User: The target is a tautomerase-like protein from Pseudonocardia: MGADPVMVVVRVKAPADVDPYTLEAELTRAICARPMTAELVLLPSWRRRSEGGLRRHDFVALLCAARTRSPSELTRAAEKIMGKAVRKRFGVAASAKVRPARSPEEIDAFWCSLRGTPCRL

The starting antibody Fv, with heavy (HC) and light (LC) chains each numbered sequentially, is: VH: EVQLVESGGGLVQPGGSLRLSCATSGFTFSYFLMSWVRQPPGKALEWLGFIQSQSMGSTTEYSASVKGRFSISRDNSQSILYLQMNTLRAEDSATYYCARGFLPLLSLKYWGQGTSVTVSS VL: DIVMTQSPSSLAVSAGEKVTMSCKSSQSLFNEKSERNDLAWYQQKPGQSPKLLIYWALLRLSGVPDRFTGSGSGTDFTLTINGVQAEDLAVYYCKQDYSLSTFGGGTKLELK

Modelled complex:
């Protein structure tokens, strides 16, 4: 009996010149090197300006770990692992924040932004 | 762990009908778009259609080859995906797979083992 | 409908060689909303279900060996295997997801 999977939103701040696909690959490597599995997908960039040389990147991820982790424990563990990875690779100003998806509708909004298909509200 | 298991394949006469089932486990079924794919013996994979998540209204889309004859449905309470096949023809003989995308993508990461359908006299 | 054309239909190579195979679409697969190409590559070994290798044309799924590389954009896409191994014997399919979905006809990889 394993822990139930948790759908999360990941927000990463990293230097503006970091390639988002390199960032996705590094996050995936870091989380999958633990007793945790993850599927991460980079959300489309908006026209966000960098702030203080940092740019925000959002991801949707499905997290699963071995038994005995609650959703909040899994979310916090993922945040710690990803935060450490981005600071090590991209500098101490980089950060990662992880939260559970708020609703099925938030997941649908993510789908719509990836496909460009009109969504129900 | 994500599991998809097809069943309901068999031998059927031309003009007949058959309903395939895909039992799912290891994820929150109602959150995901689900797809059907078939493969005639010795031939290429053929996408058949998908059904959207519950919150997207479980709307369906079909390939031209099966539109009007095949119908995809889902039972979100039992986590079962269905394919209703009507007016079967010899060219519908294939292995039928259910599949789930990588997160909200149509890139099919999880596949069942397939169930065989043979349409012949 | 988007037509997907794969070439060659088959090829035979020696272990350790570099293999390149082509997938072409009848229209661009670049999605302006996502800023990605809606193309994926799949591997199917004999008697097995397909396995996703590459998504969005370029990204290797976790657990896929780094000898597999996707490249290309728009209408022209390539799967490269750098140093083919015996376990790579399979049929490789591309699939567009820009407008519904369409598989290519496949490229069969054989070892000499």
């Amino acid at each position: 009996m394993g822990a139930d999977p948790v759908m999360v939103v990941v927000r990463v701040k990293a230097p503006a010149d970091v390639d988002p696909y390199t960032l996705e690959a590094e996050l995936t490597r870091a989380i999958c090197a633990r007793p945790m599995t993850a599927e991460l997908v980079l959300l489309p960039s908006w026209r966000r300006r960098s702030e203080g040389g940092l740019r925000r990147h959002d991801f949707v991820a499905l997290l699963c770990a071995a038994r005995t982790r609650s959703p909040s424990e899994l979310t916090r563990a993922a945040e710690k692992i990803m935060g450490k990875a981005v600071r090590k690779r991209f500098g101490v100003a980089a950060s990662a924040k992880v939260r559970p998806a708020r609703s099925p509708e938030e997941i649908d909004a993510f789908w719509c932004s990836l496909r460009g298909t009109p969504c129900r509200l | 762990e994500v599991q998809l298991v097809e069943s309901g394949g068999g031998l059927v006469q031309p003009g007949g009908s058959l309903r395939l089932s895909c039992a799912t486990s290891g994820f929150t079924f109602s959150y995901f778009l689900m797809s059907w794919v078939r493969q005639p013996p010795g031939k290429a994979l053929e996408w058949l259609g998908f059904i959207q998540s519950q919150s997207m209204g479980s709307t369906t889309e079909y390939s031209a080859s099966v539109k009007g004859r095949f119908s995809i449905s889902r039972d979100n309470s039992q986590s079962i995906l269905y394919l209703q096949m009507n007016t079967l023809r010899a060219e519908d003989s294939a292995t039928y797979y259910c599949a789930r995308g990588f997160l909200p993508l149509l890139s099919l990461k999880y596949w069942g083992q397939g169930t065989s359908v043979t349409v012949s006299s | 409908d988007i037509v997907m054309t794969q070439s060659p239909s088959s090829l035979a190579v020696s272990a350790g060689e570099k293999v390149t195979m082509s997938c072409k679409s009848s229209q661009s697969l670049f999605n302006e909303k996502s800023e990605r190409n809606d193309l994926a590559w799949y591997q199917q070994k004999p008697g097995q279900s397909p396995k996703l290798l590459i998504y969005w044309a370029l990204l290797r799924l976790s657990g896929v060996p780094d000898r597999f590389t996707g490249s290309g954009s728009g209408t022209d896409f390539t799967l490269t295997i750098n140093g083919v191994q015996a376990e790579d014997l399979a049929v490789y399919y591309c699939k567009q997801d820009y407008s519904l979905s369409t598989f290519g006809g496949g490229t069969k990889l054989e070892l000499k």

All structures and effects discussed here are predictions, with no experimental test behind them.

What does LC S34->V/R36->W do?

Reply: This mutant is expected to hurt. In the starting design, LC S34 rests against target L114, while LC R36 hydrogen-bonds to target Y21 and lies against Y21 and L42. Both replacements are more hydrophobic and may fit this partly polar patch poorly, but the mutant cannot be placed reliably. The starting design remains the reference.

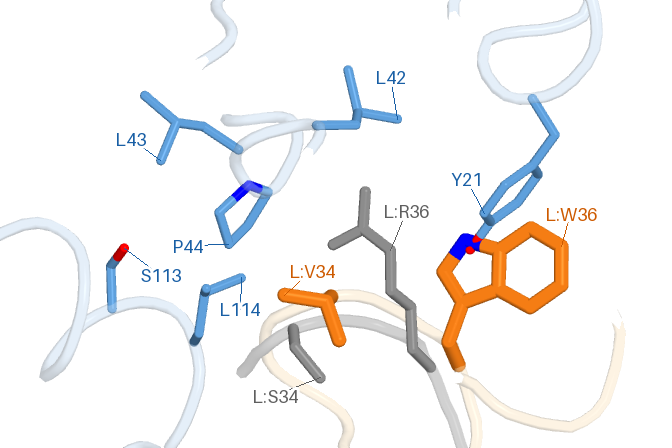
LC S34->V/R36->W is overlaid on the starting pose near target Y21, L42 and L114, with old side chains gray, new ones orange and target residues blue. Each close-up shows one of several predicted models, with close polar atoms joined by dashes; the text counts only contacts that most of the models share.

User: What about HC S55->K/F102->N?

Reply: The pair is predicted to destabilize the complex. It removes a serine that hydrogen-bonds to target D108 and a ring that covers target E39 and V41. Either loss could matter, and the new contacts are uncertain.

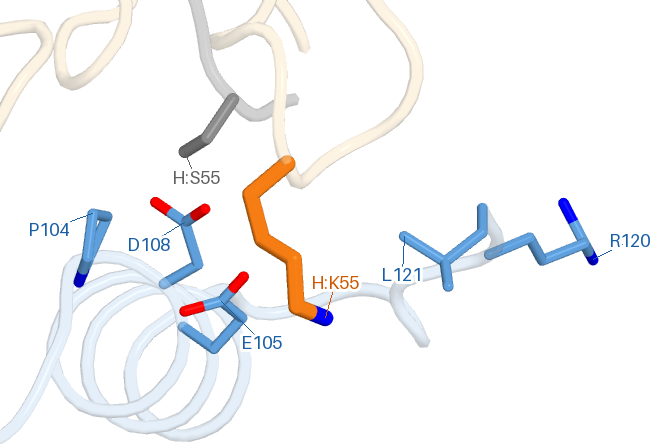
HC S55->K is shown with target P104, E105 and D108.

User: And HC S53->Y/G57->E, in CDR-H2?

Reply: That is computed to be unfavorable. HC S53 also hydrogen-bonds to target D108, whereas HC G57 has no consistent partner. No dependable pose emerges, but tyrosine may be too bulky here, and glutamate may be repelled by target D108.

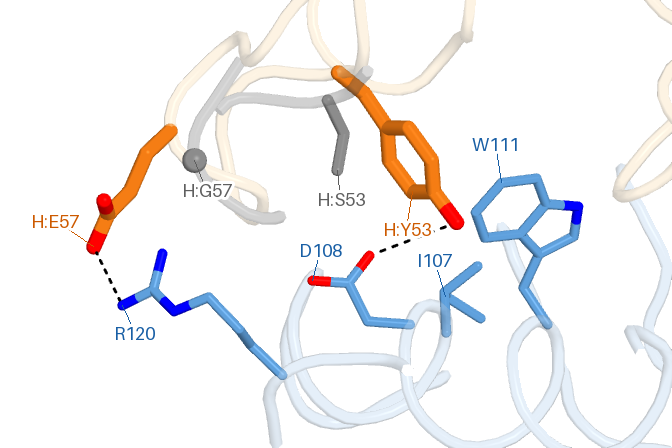
HC S53->Y/G57->E appears beside target D108, W111 and R120.

User: How does HC L106->E/LC D38->F fare?

Reply: It is predicted to stabilize the complex greatly, and becomes the reference. HC L106 lies against target W111 and R115; glutamate keeps the tryptophan contact and forms a salt bridge with the arginine. Meanwhile, LC D38 gives up its own bridge to target R115, and the new ring packs against target L114 and R115.

The arginine thus has both a countercharge and an aromatic neighbor, a plausible source of the gain, though neither substitution can be credited alone. LC S34 also gains contact with target P44 and a hydrogen bond to the target L114 backbone, while some HC contacts disappear, including the bond from HC S53 to target D108.

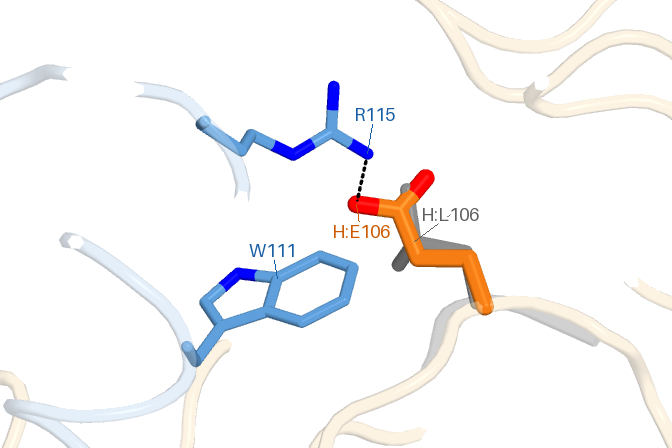
HC L106->E is shown with target W111 and R115.

User: What happens with LC Y98->E on that background?

Reply: It is expected to hurt. LC Y98, in CDR-L3, hydrogen-bonds through its backbone to target R115, but glutamate only grazes that residue. An acid near this arginine apparently needs suitable geometry to be useful.

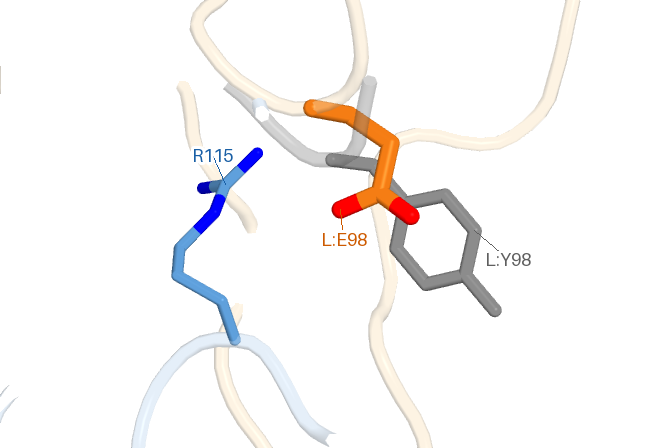
LC Y98->E appears next to target R115.

User: What does HC L105->Q do in CDR-H3?

Reply: This is computed to be strongly unfavorable. The leucine sits against target V41 and W111, both hydrophobic. The mutant has no trustworthy pose, but a polar amide probably pays to shed water here without finding a partner.

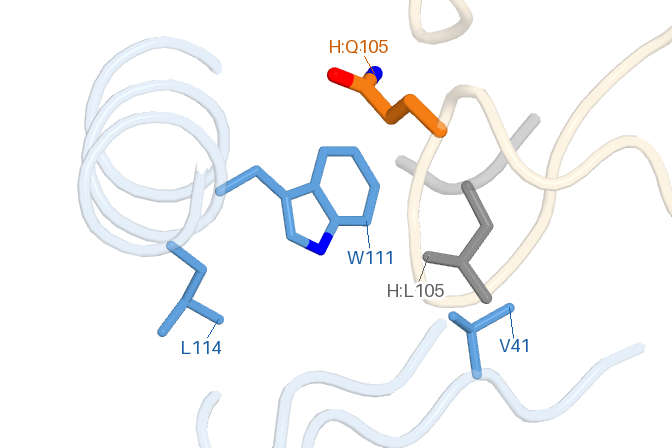
HC L105->Q is shown among target V41, W111 and L114.

User: And HC L105->H?

Reply: Histidine is predicted to destabilize the complex too, though less severely. It still touches target W111 but loses V41, suggesting that leucine's shape and nonpolar surface let it span both.

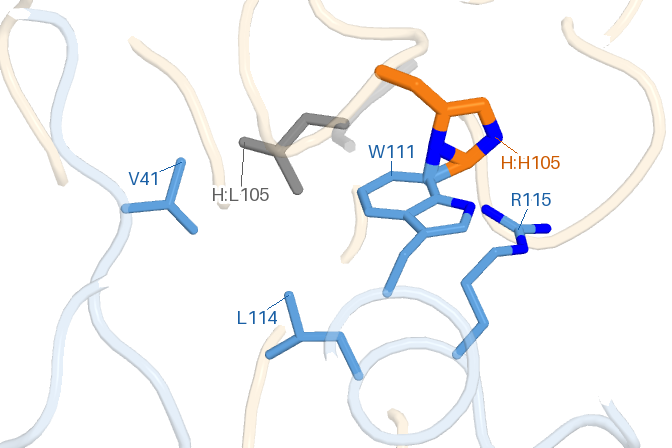
HC L105->H appears with target V41, W111 and L114.

User: How about LC Y98->H?

Reply: The substitution is computed to be roughly neutral, so the reference keeps tyrosine. The backbone hydrogen bond to target R115 survives, which may explain why histidine is tolerated where glutamate is not. HC E106 loses its salt bridge to that arginine at no evident cost, a result the contacts leave unexplained.

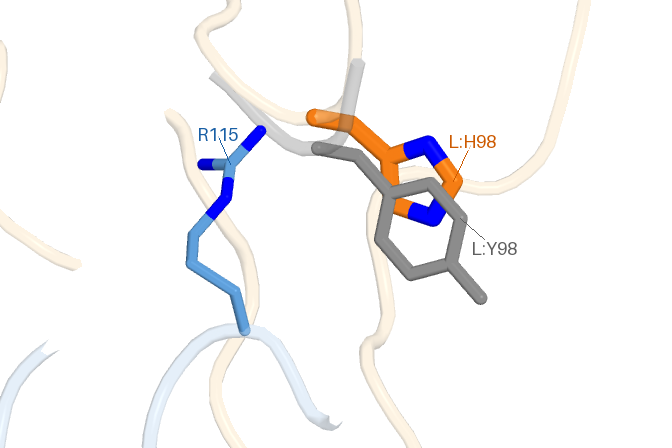
LC Y98->H is shown beside target R115.

User: What is the effect of HC Y110->R/LC N31->W?

Reply: Together they are expected to hurt. At HC 110, a hydrogen bond to target E39 becomes a salt bridge. LC N31 hydrogen-bonds to the target R115 backbone; tryptophan bonds to the backbones of both target L114 and R115 and leans on the arginine. These apparent gains do not explain the result. LC S34 does lose target P44, so the large ring may shift CDR-L1.

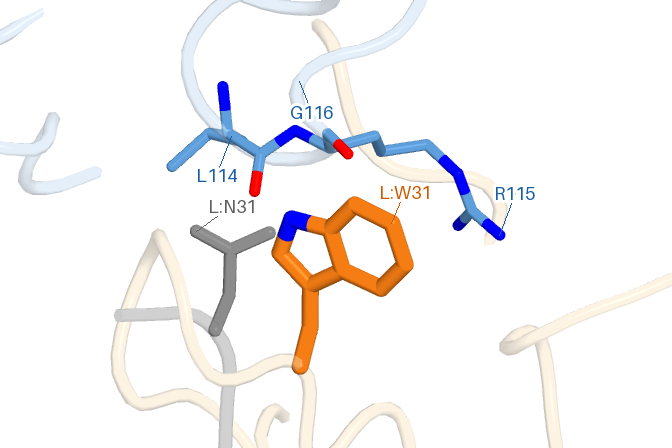
LC N31->W appears with target L114, R115 and G116.

User: What about LC S34->M alone?

Reply: It is predicted to destabilize the complex severely. In the reference, this serine touches target P44 and L114 and hydrogen-bonds to the latter's backbone. Methionine is longer and has no hydroxyl, so crowding and a lost bond are plausible causes, although its placement is unresolved.

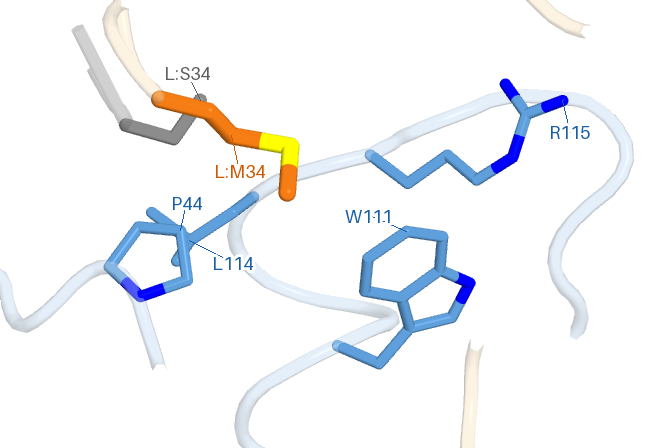
LC S34->M is shown near target P44, L114 and R115.

User: And HC L105->F/LC S34->A?

Reply: That combination is computed to be highly unfavorable. Phenylalanine, like histidine at HC 105, keeps target W111 but loses V41. Alanine keeps target L114 but loses both the backbone hydrogen bond and target P44. The effects cannot be separated, but they hint that hydrophobicity alone is insufficient at HC 105, as is smallness at LC 34.

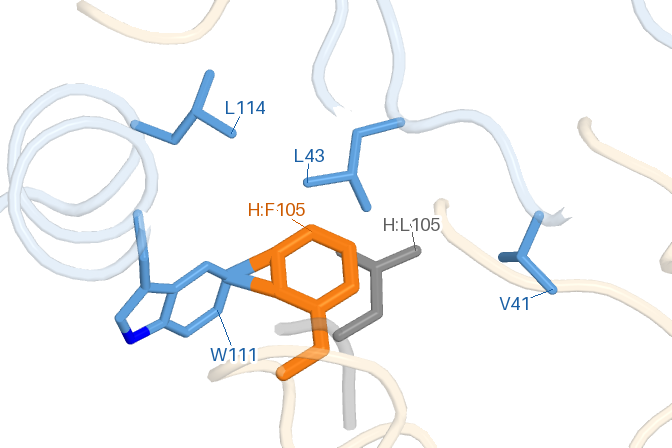
HC L105->F appears among target V41, L43, W111 and L114.

User: What does HC K109->R/LC R36->K do?

Reply: It is expected to hurt, despite preserving both charges. HC K109 only brushes target E39, whereas arginine packs against it and forms a salt bridge. At LC 36, lysine retains the contacts with target Y21 and L42 and adds a bridge to target E24. The contacts offer no clear cause, and show that extra salt bridges need not improve a prediction.

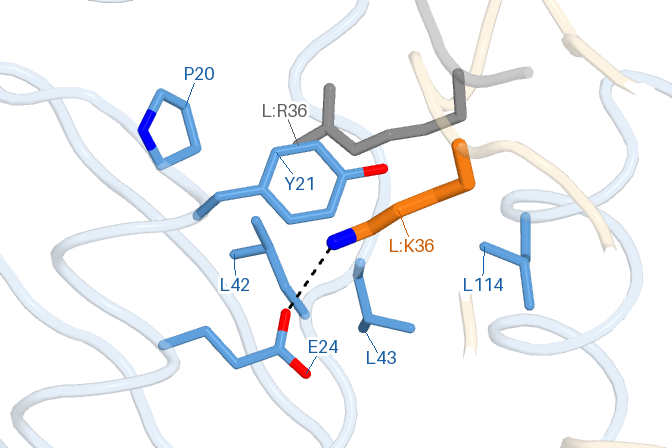
LC R36->K is shown with target Y21, E24 and L42.

User: How does HC P104->L fare?

Reply: This substitution is expected to help, and is carried into the new reference. The CDR-H3 proline touches target V41, I107 and W111. Leucine gives up target V41 but keeps the other two and reaches target M7, F110 and L114, probably filling the hydrophobic space between helix and strand more completely. HC Y31 also regains target I107, and HC L33 and Q52 settle against target W111, while LC L58 leaves target Y21.

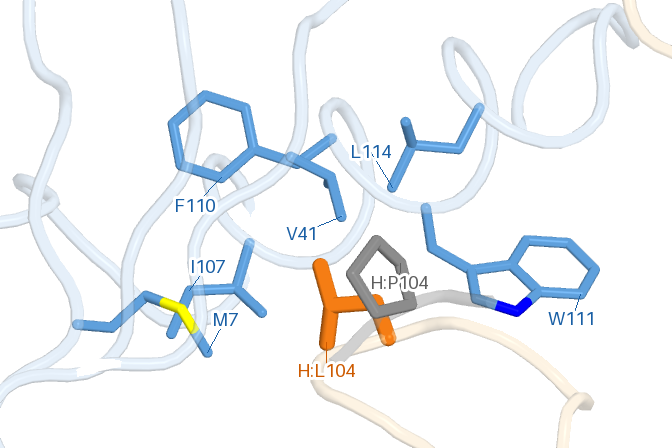
HC P104->L appears among target M7, V41, I107, F110, W111 and L114.

User: What happens with LC F38->N?

Reply: The change is predicted to destabilize the complex sharply. Phenylalanine lies against target R115; asparagine instead hydrogen-bonds to the target L114 backbone, and LC D97 loses its backbone bond to the arginine. New salt bridges elsewhere do not compensate. This single substitution suggests that the ring's broad contact with target R115 matters in itself.

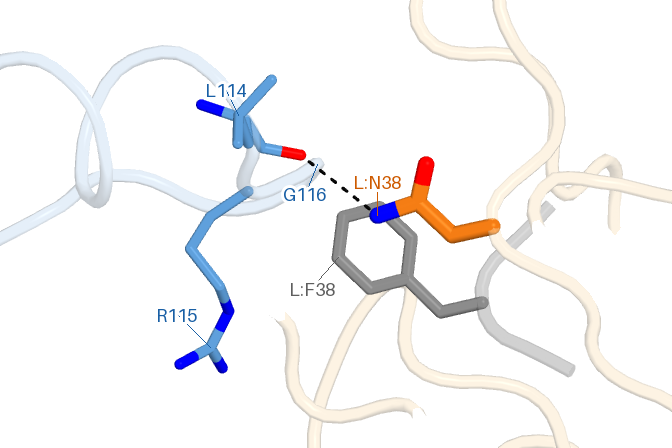
LC F38->N is shown with target L114, R115 and G116.

User: And HC S55->K by itself?

Reply: It is computed to be very unfavorable, even with HC F102 intact. The serine touches target P104 and hydrogen-bonds to target D108. Lysine might seem suited to that acid, yet the mutant yields no reliable pose. The spot probably requires a short side chain more than a positive charge.

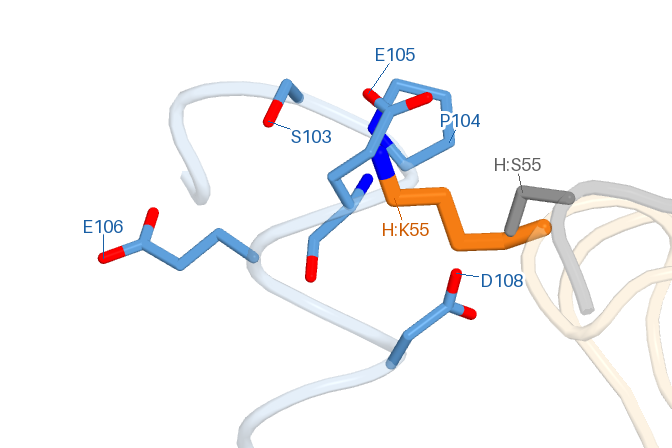
HC S55->K is overlaid on the reference pose near target P104, E105 and D108.

User: Which design comes out best overall?

Reply: The best carries HC P104->L/L106->E and LC D38->F. Together these are predicted to stabilize the complex greatly relative to the start, with moderate confidence in the modelled interface.

Its sequence is: VH: EVQLVESGGGLVQPGGSLRLSCATSGFTFSYFLMSWVRQPPGKALEWLGFIQSQSMGSTTEYSASVKGRFSISRDNSQSILYLQMNTLRAEDSATYYCARGFLLLESLKYWGQGTSVTVSS VL: DIVMTQSPSSLAVSAGEKVTMSCKSSQSLFNEKSERNFLAWYQQKPGQSPKLLIYWALLRLSGVPDRFTGSGSGTDFTLTINGVQAEDLAVYYCKQDYSLSTFGGGTKLELK

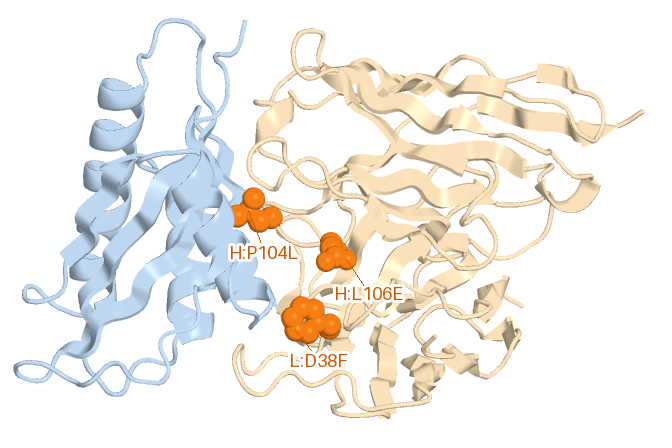
The whole final complex is shown with the target pale blue, the binder pale orange and the side chains of HC P104->L/L106->E and LC D38->F as orange spheres.

User: What does this target want from a binder?

Reply: The predictions favor a hydrophobic CDR-H3, with HC F102, L103 and L104 covering the surface around target M7, V41, L62, I107 and W111. Leucine is also preferred at HC 105, although its contacts are not evident in the final model. Around target R115, they favor an acid at HC 106 combined with an aromatic ring at LC 38, supported by backbone hydrogen bonds from LC D97 and Y98.

Small hydroxyl side chains appear to suit HC 53 and 55, beside target D108, and LC 34, beside target P44. HC R100, K109 and Y110 supply charged and polar partners for target E39, while LC R36 and Y55 hydrogen-bond to target Y21 and E24, respectively.

The predictions argue against long or bulky replacements for those serines, polar or ring-shaped residues at HC 105, a small amide at LC 38, and charges added merely because an opposite charge lies nearby.